Designing a minibinder against a bacterial DUF503 domain-containing protein

How can helices grip a row of β-strands where small nonpolar side chains lie beside charged residues and polar backbone? That is the problem this bacterial DUF503 domain-containing protein poses for a 94-residue minibinder. All complexes here are modeled, so the binding outcomes are predictions, not measurements.

Target: MVVGIARYELVLHAPQNLKEKRGIVRKILGRCRERFPISAAEVGCHDLWQRASIGVAVVVADEAEADSVFARIEEEIDRIGLAEVCDRETEFVHL

Starting binder: SKDTEKVEGSPEFDKALREVAATFFDGIAEGKSPDELREETMKKIKEERKKVEGKFTKKQLDIFEALHKEVLIKLMKVFFSEEDYKESKKEVLS

The predicted pose of the binder on its target:
Amino acid sequence: MVVGIARYELVLHAPQNLKEKRGIVRKILGRCRERFPISAAEVGCHDLWQRASIGVAVVVADEAEADSVFARIEEEIDRIGLAEVCDRETEFVHL
Amino acid sequence: SKDTEKVEGSPEFDKALREVAATFFDGIAEGKSPDELREETMKKIKEERKKVEGKFTKKQLDIFEALHKEVLIKLMKVFFSEEDYKESKKEVLS
Repeated sequence: MVVGIARYELVLHAPQNLKEKRGIVRKILGRCRERFPISAAEVGCHDLWQRASIGVAVVVADEAEADSVFARIEEEIDRIGLAEVCDRETEFVHL
Repeated sequence: SKDTEKVEGSPEFDKALREVAATFFDGIAEGKSPDELREETMKKIKEERKKVEGKFTKKQLDIFEALHKEVLIKLMKVFFSEEDYKESKKEVLS
């Protein structure tokens, strides 16, 4: 068993104020929580309109499965079309 | 070890881990400092340990707590500076 931990750095497409940015981030988090068995939250860049940092944690069988979930999350964010992932940092806890 | 396998394969462990991660992420969203996050998440780990005292032996509870502490250390590594991570590892494992 492995706990996978990821931080995604996002560049958001053209929000015109902080309220619109928060709506985009809320949509991304909602979609990812719906499709994946993860814990997730906005974890940085709260005061920036065009940036957001997202934190994710998941329990899976091994690192390959965690990386697969993290890649599928990135694909899902791309499908929404409101943000781009510009960085992903990962760590693992082997149980 | 059979004790480790019993803990990590349990629904109680998975539930506690979700609560621990949620506490950490909520604290970041609220703008808490690394010290506040470490302290509050450690408190949450001990609360979750207490909820399952009737299900595990003392040795298994010690393993349960240690595994969640390792999760906290890695959370600090991903979301904070190298200095904050090293400090957290030192304090959490002490």

Each mutant is built on and compared with the template, the best design so far.

1. Binder Val71, in helix 4, touches target Val3 and Val93. What follows from changing valine 71 to phenylalanine? The mutant is predicted to bind worse and is set aside. Phe71 keeps both partners and adds target Ile5, but the ring may be too bulky to sit comfortably.

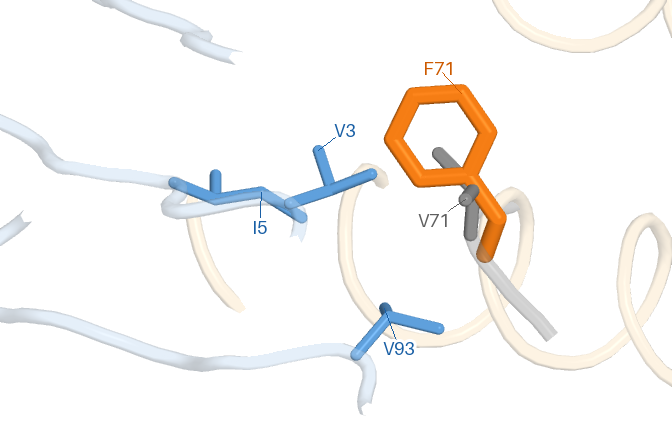
Valine 71 (gray) to phenylalanine (orange), with target Val3, Ile5 and Val93 in blue. Dashes in these pictures mark polar contacts in a single prediction; the description keeps to bonds found in a majority of the models.

2. What about glutamate 70 to lysine, at a helix 4 position resting against target Val93? This is predicted to boost binding greatly, and the mutant becomes the template. Lys70 retains that contact and hydrogen-bonds to the backbone of target His94. Lysine can donate a hydrogen bond where glutamate cannot, which probably suits this strand.

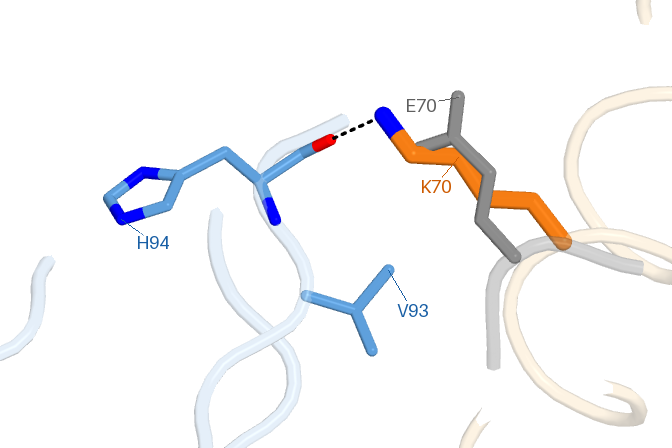
Glutamate 70 to lysine, with target Val93 and His94.

3. In helix 2, binder Ile28 meets target Val43. How does isoleucine 28 to arginine fare? The mutant is expected to be a much weaker binder, so the template stands. Arg28 still touches Val43 and hydrogen-bonds to its backbone, but placing a charge against this nonpolar spot likely costs more than the bond repays.

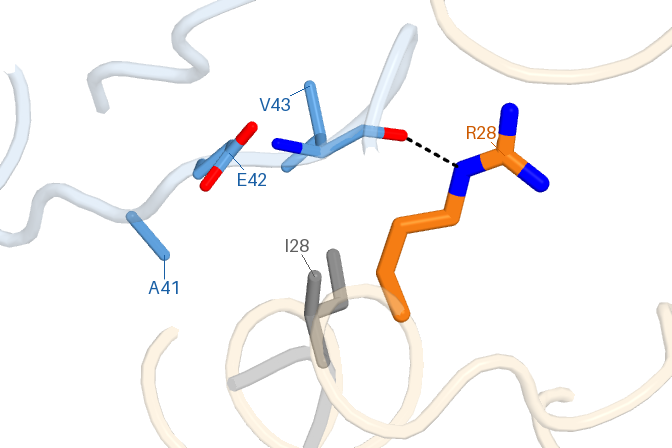
Isoleucine 28 to arginine, with target Ala41, Glu42 and Val43.

4. Binder Phe25 covers target Ser39 through Ala41 and Gly55 through Ala57, while binder Lys74 touches target Ile5 and Val93 and forms a salt bridge with Glu91. What if we change phenylalanine 25 to histidine and lysine 74 to arginine? The pair is predicted to diminish binding and is dropped. The binder shifts: His25 reaches only target Ile38 and Ser39, and Arg74 keeps the bridge and Val93. Lost strand coverage may be responsible, though neither mutation is isolated here.

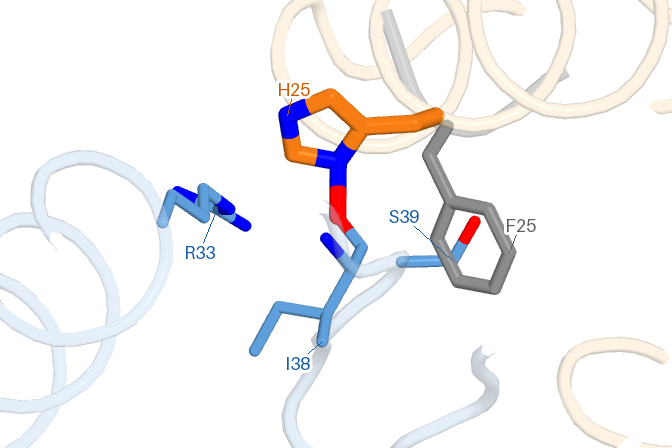
Phenylalanine 25 to histidine, with target Arg33, Ile38 and Ser39 and the old binder overlaid on the new pose.

5. Binder Phe79, in helix 4, lies against target Ile5, Arg7, Val43 and Gly55. What does phenylalanine 79 to serine do? It is predicted to be very harmful, and Phe79 stays. Ser79 contacts only Val43, presumably being too small and polar to fill the ring's place.

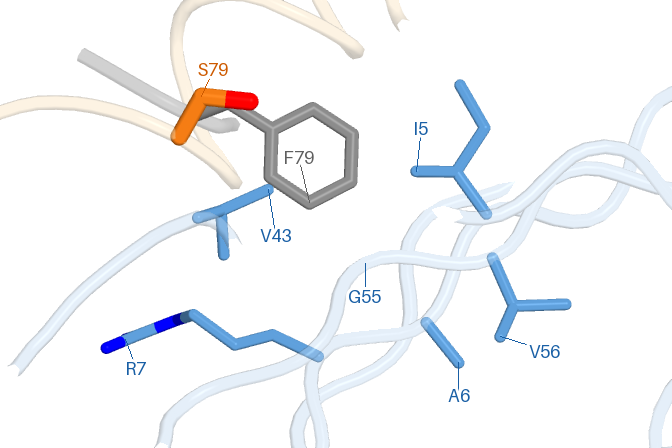
Phenylalanine 79 to serine, with target Ile5, Arg7, Val43 and Gly55.

6. Binder Lys74 pairs with target Glu91 while touching Ile5 and Val93. What is the effect of lysine 74 to isoleucine? The mutant is predicted to bind far worse and is discarded. Ile74 preserves both nonpolar contacts, which points to the missing salt bridge as the cause.

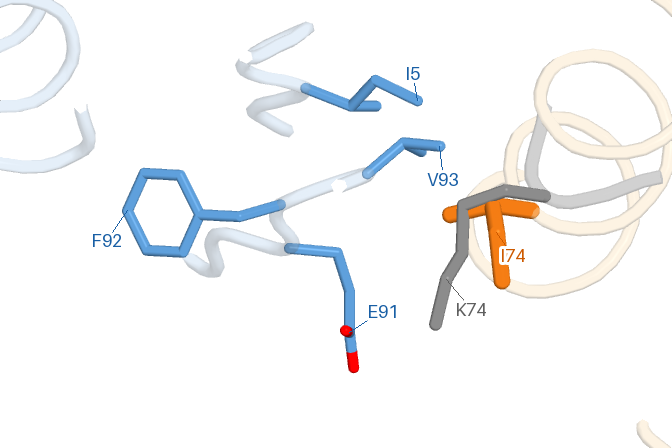
Lysine 74 to isoleucine, with target Ile5, Glu91, Phe92 and Val93.

7. Binder Asp14 grazes target Met1, and binder Ile28 sits on target Val43. How do aspartate 14 to histidine and isoleucine 28 to threonine work together? They are predicted to be harmful, and neither is kept. His14 rests on Met1, while Thr28 retains Val43 and hydrogen-bonds through its backbone to target His46. Nonpolar contacts lost elsewhere may outweigh these gains, but neither mutation can be singled out.

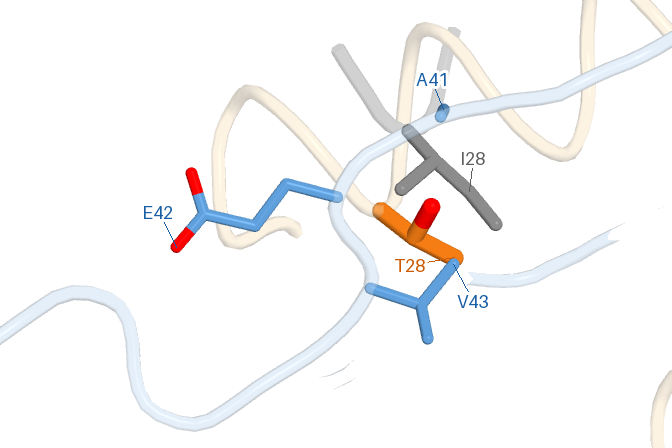
Isoleucine 28 to threonine, with target Ala41, Glu42 and Val43.

8. Binder Asp84, in helix 5, has no lasting contact with the target. Does aspartate 84 to glutamine matter? It is predicted to be harmless but no help, so the template stays. Gln84 also finds no steady partner, which likely explains why.

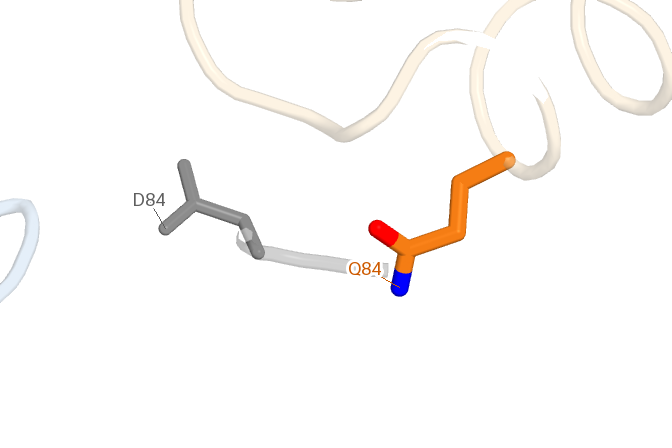
Aspartate 84 to glutamine, with the old binder overlaid on the new pose and no target residue near enough to draw.

9. In helix 1, binder Glu8 touches target Leu95. What comes of glutamate 8 to phenylalanine? The mutation is predicted to diminish binding sharply and is rejected. Phe8 reaches target Met1, Val2, Val3 and Leu95, but binder Phe13 loses Met1 and Leu95, and binder Lys70 loses its hydrogen bond. The new ring appears to displace useful interactions.

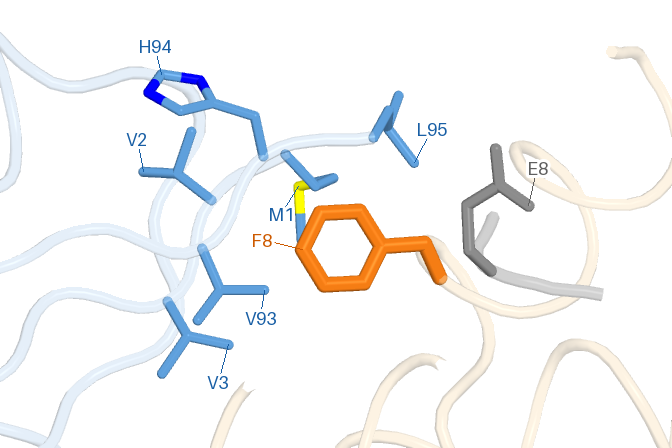
Glutamate 8 to phenylalanine, with target Met1, Val2, Val3 and Leu95.

10. Binder Lys74 bridges to target Glu91, whereas binder Glu87 has no regular target partner. What happens with lysine 74 to leucine plus glutamate 87 to alanine? This mutant is expected to be a far weaker binder and goes no further. Leu74 touches target Ile5, Glu91, Phe92 and Val93, while Ala87 remains off the interface. The mutations are not separated, but mutant 6 suggests that the lost salt bridge is again the cause.

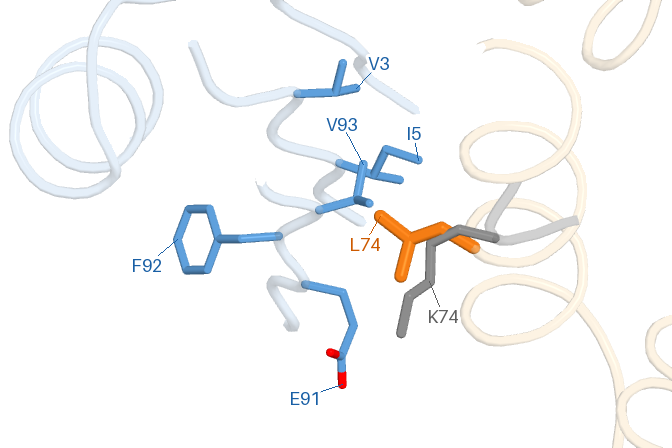
Lysine 74 to leucine, with target Ile5, Glu91, Phe92 and Val93.

11. How about serine 81 to glutamate, at a binder loop position without persistent target contact? The mutant is predicted to bind about as well, and Ser81 is retained. Glu81 forms no lasting contact either, so its charge probably contributes little.

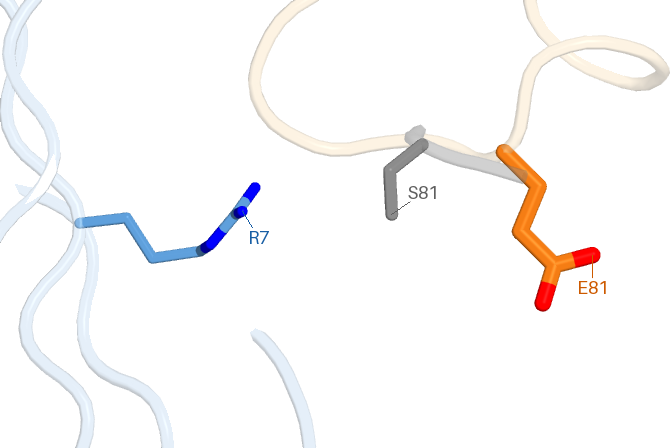
Serine 81 to glutamate, with target Arg7.

12. Binder Val78, in helix 4, contacts target Ile5 and Glu91. Where does valine 78 to glutamate lead? It is predicted to leave binding about the same, and the template holds. Glu78 keeps both contacts, and its backbone hydrogen-bonds to target Arg7, perhaps offsetting repulsion from nearby Glu91.

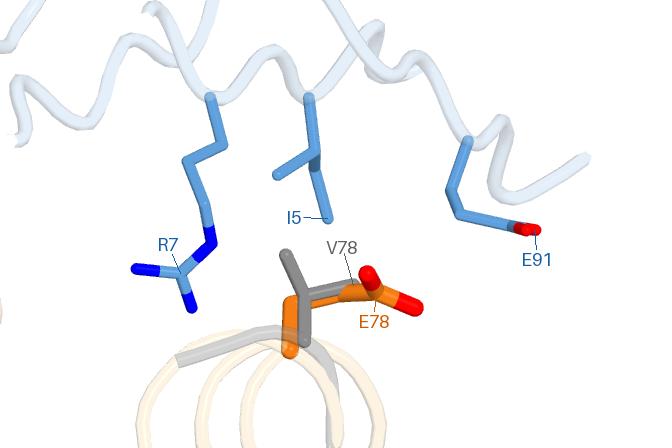
Valine 78 to glutamate, with target Ile5, Arg7 and Glu91.

13. Binder Ala21, in helix 2, just brushes target Ser39. What does alanine 21 to isoleucine bring? It is predicted to be helpful and joins the template. Ile21 reaches target Val3, so the larger nonpolar side chain plausibly fills space that alanine leaves empty.

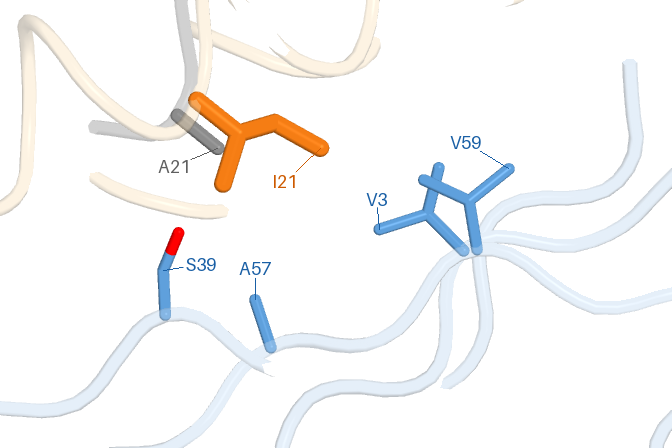
Alanine 21 to isoleucine, with target Val3, Ser39, Ala57 and Val59.

14. Binder Phe25 still spans the target strands around Ala40 and Val56, and binder Lys74 still pairs with target Glu91. What results from phenylalanine 25 to arginine with lysine 74 to arginine? The mutant is predicted to bind worse and is not adopted. Arg74 keeps the bridge and hydrogen-bonds to the backbone of target Phe92. Arg25 rests only on target Ser39, near the positive target Arg33. Poor coverage and repulsion are plausible causes, although both mutations act together here.

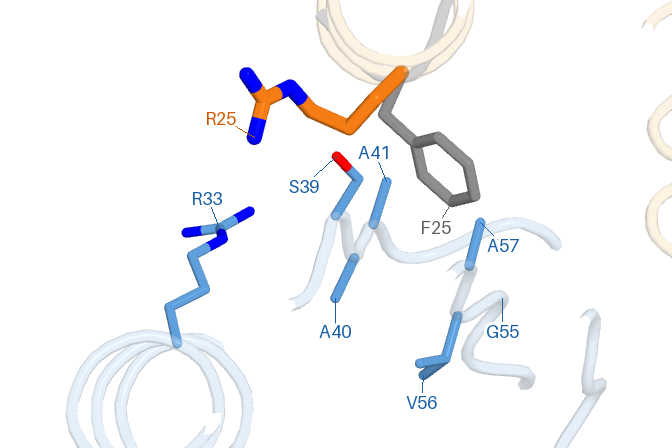
Phenylalanine 25 to arginine, with target Arg33, Ser39 through Ala41 and Gly55 through Ala57.

15. Binder Glu8 leans on target Leu95, and binder Glu87 makes no consistent contact. What about glutamate 8 to valine with glutamate 87 to arginine? The mutant is expected to be a stronger binder, and both mutations enter the template. Val8 touches target Met1 and Leu95, while Arg87 has no steady partner. Unlike phenylalanine, valine seems small enough to fit alongside binder Phe13, but a longer-range charge effect from Arg87 cannot be excluded.

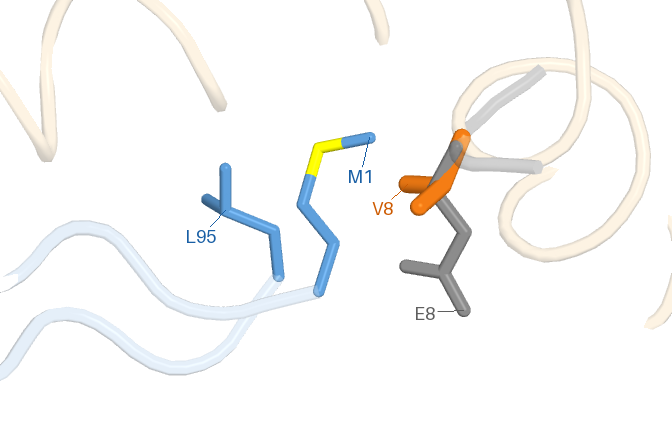
Glutamate 8 to valine, with target Met1 and Leu95.

16. Binder Lys74 lies across target Ile5 and Val93 and bridges to Glu91. What does lysine 74 to arginine do alone? It is predicted to be harmless without improving matters, so Lys74 remains. Arg74 keeps these interactions and hydrogen-bonds to the backbone of target Phe92, while binder Val71 loses Val93. Either positive residue apparently serves, suggesting that position 25 drives the losses in mutants 4 and 14, though their templates differ from this one.

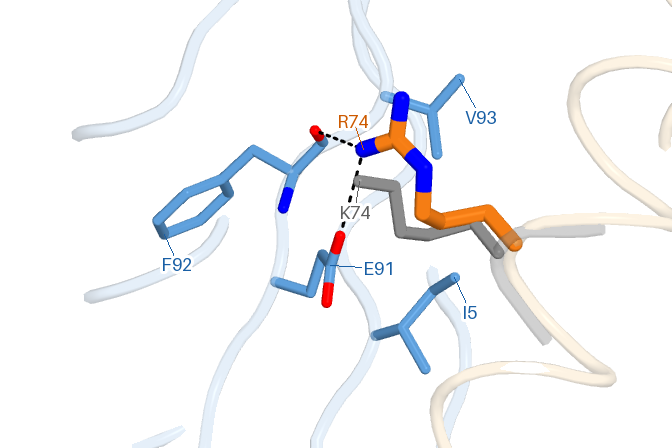
Lysine 74 to arginine, with target Ile5, Glu91, Phe92 and Val93.

The best design is mutant 15, which is predicted to bind far better than the start and has a confidently modeled interface. It carries glutamate 8 to valine, alanine 21 to isoleucine, glutamate 70 to lysine and glutamate 87 to arginine.

Final binder: SKDTEKVVGSPEFDKALREVIATFFDGIAEGKSPDELREETMKKIKEERKKVEGKFTKKQLDIFEALHKKVLIKLMKVFFSEEDYKRSKKEVLS

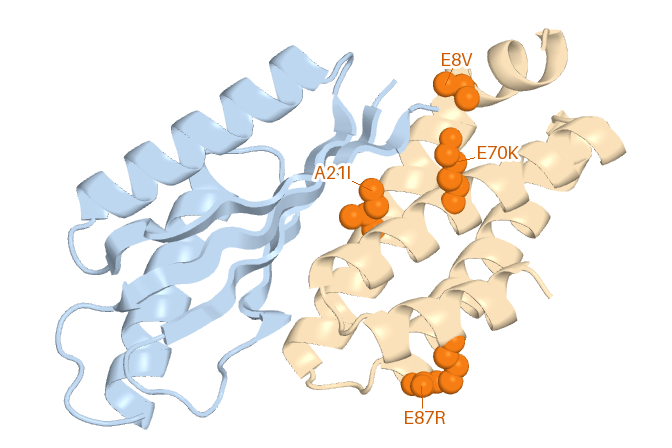
The final complex, with the target pale blue, the binder pale orange and side chains that differ from the start as orange spheres.

For this target, the predictions favor nonpolar coverage of the strands by binder helices 2 and 4: phenylalanine at 25 and 79, isoleucine at 21 and 28, and a compact valine at 71. They also favor lysine at 70 for the backbone of target His94, and lysine or arginine at 74 for target Glu91. Valine at binder position 8 looks suitable, though it is tested only alongside Arg87, and positions 78, 81 and 84 tolerate the mutations tried.

The predictions argue against phenylalanine at binder positions 8 and 71, polar replacements at 25, 28 and 79, and removing the charge at 74. Extra contacts offer little if they crowd out existing ones or cost the salt bridge.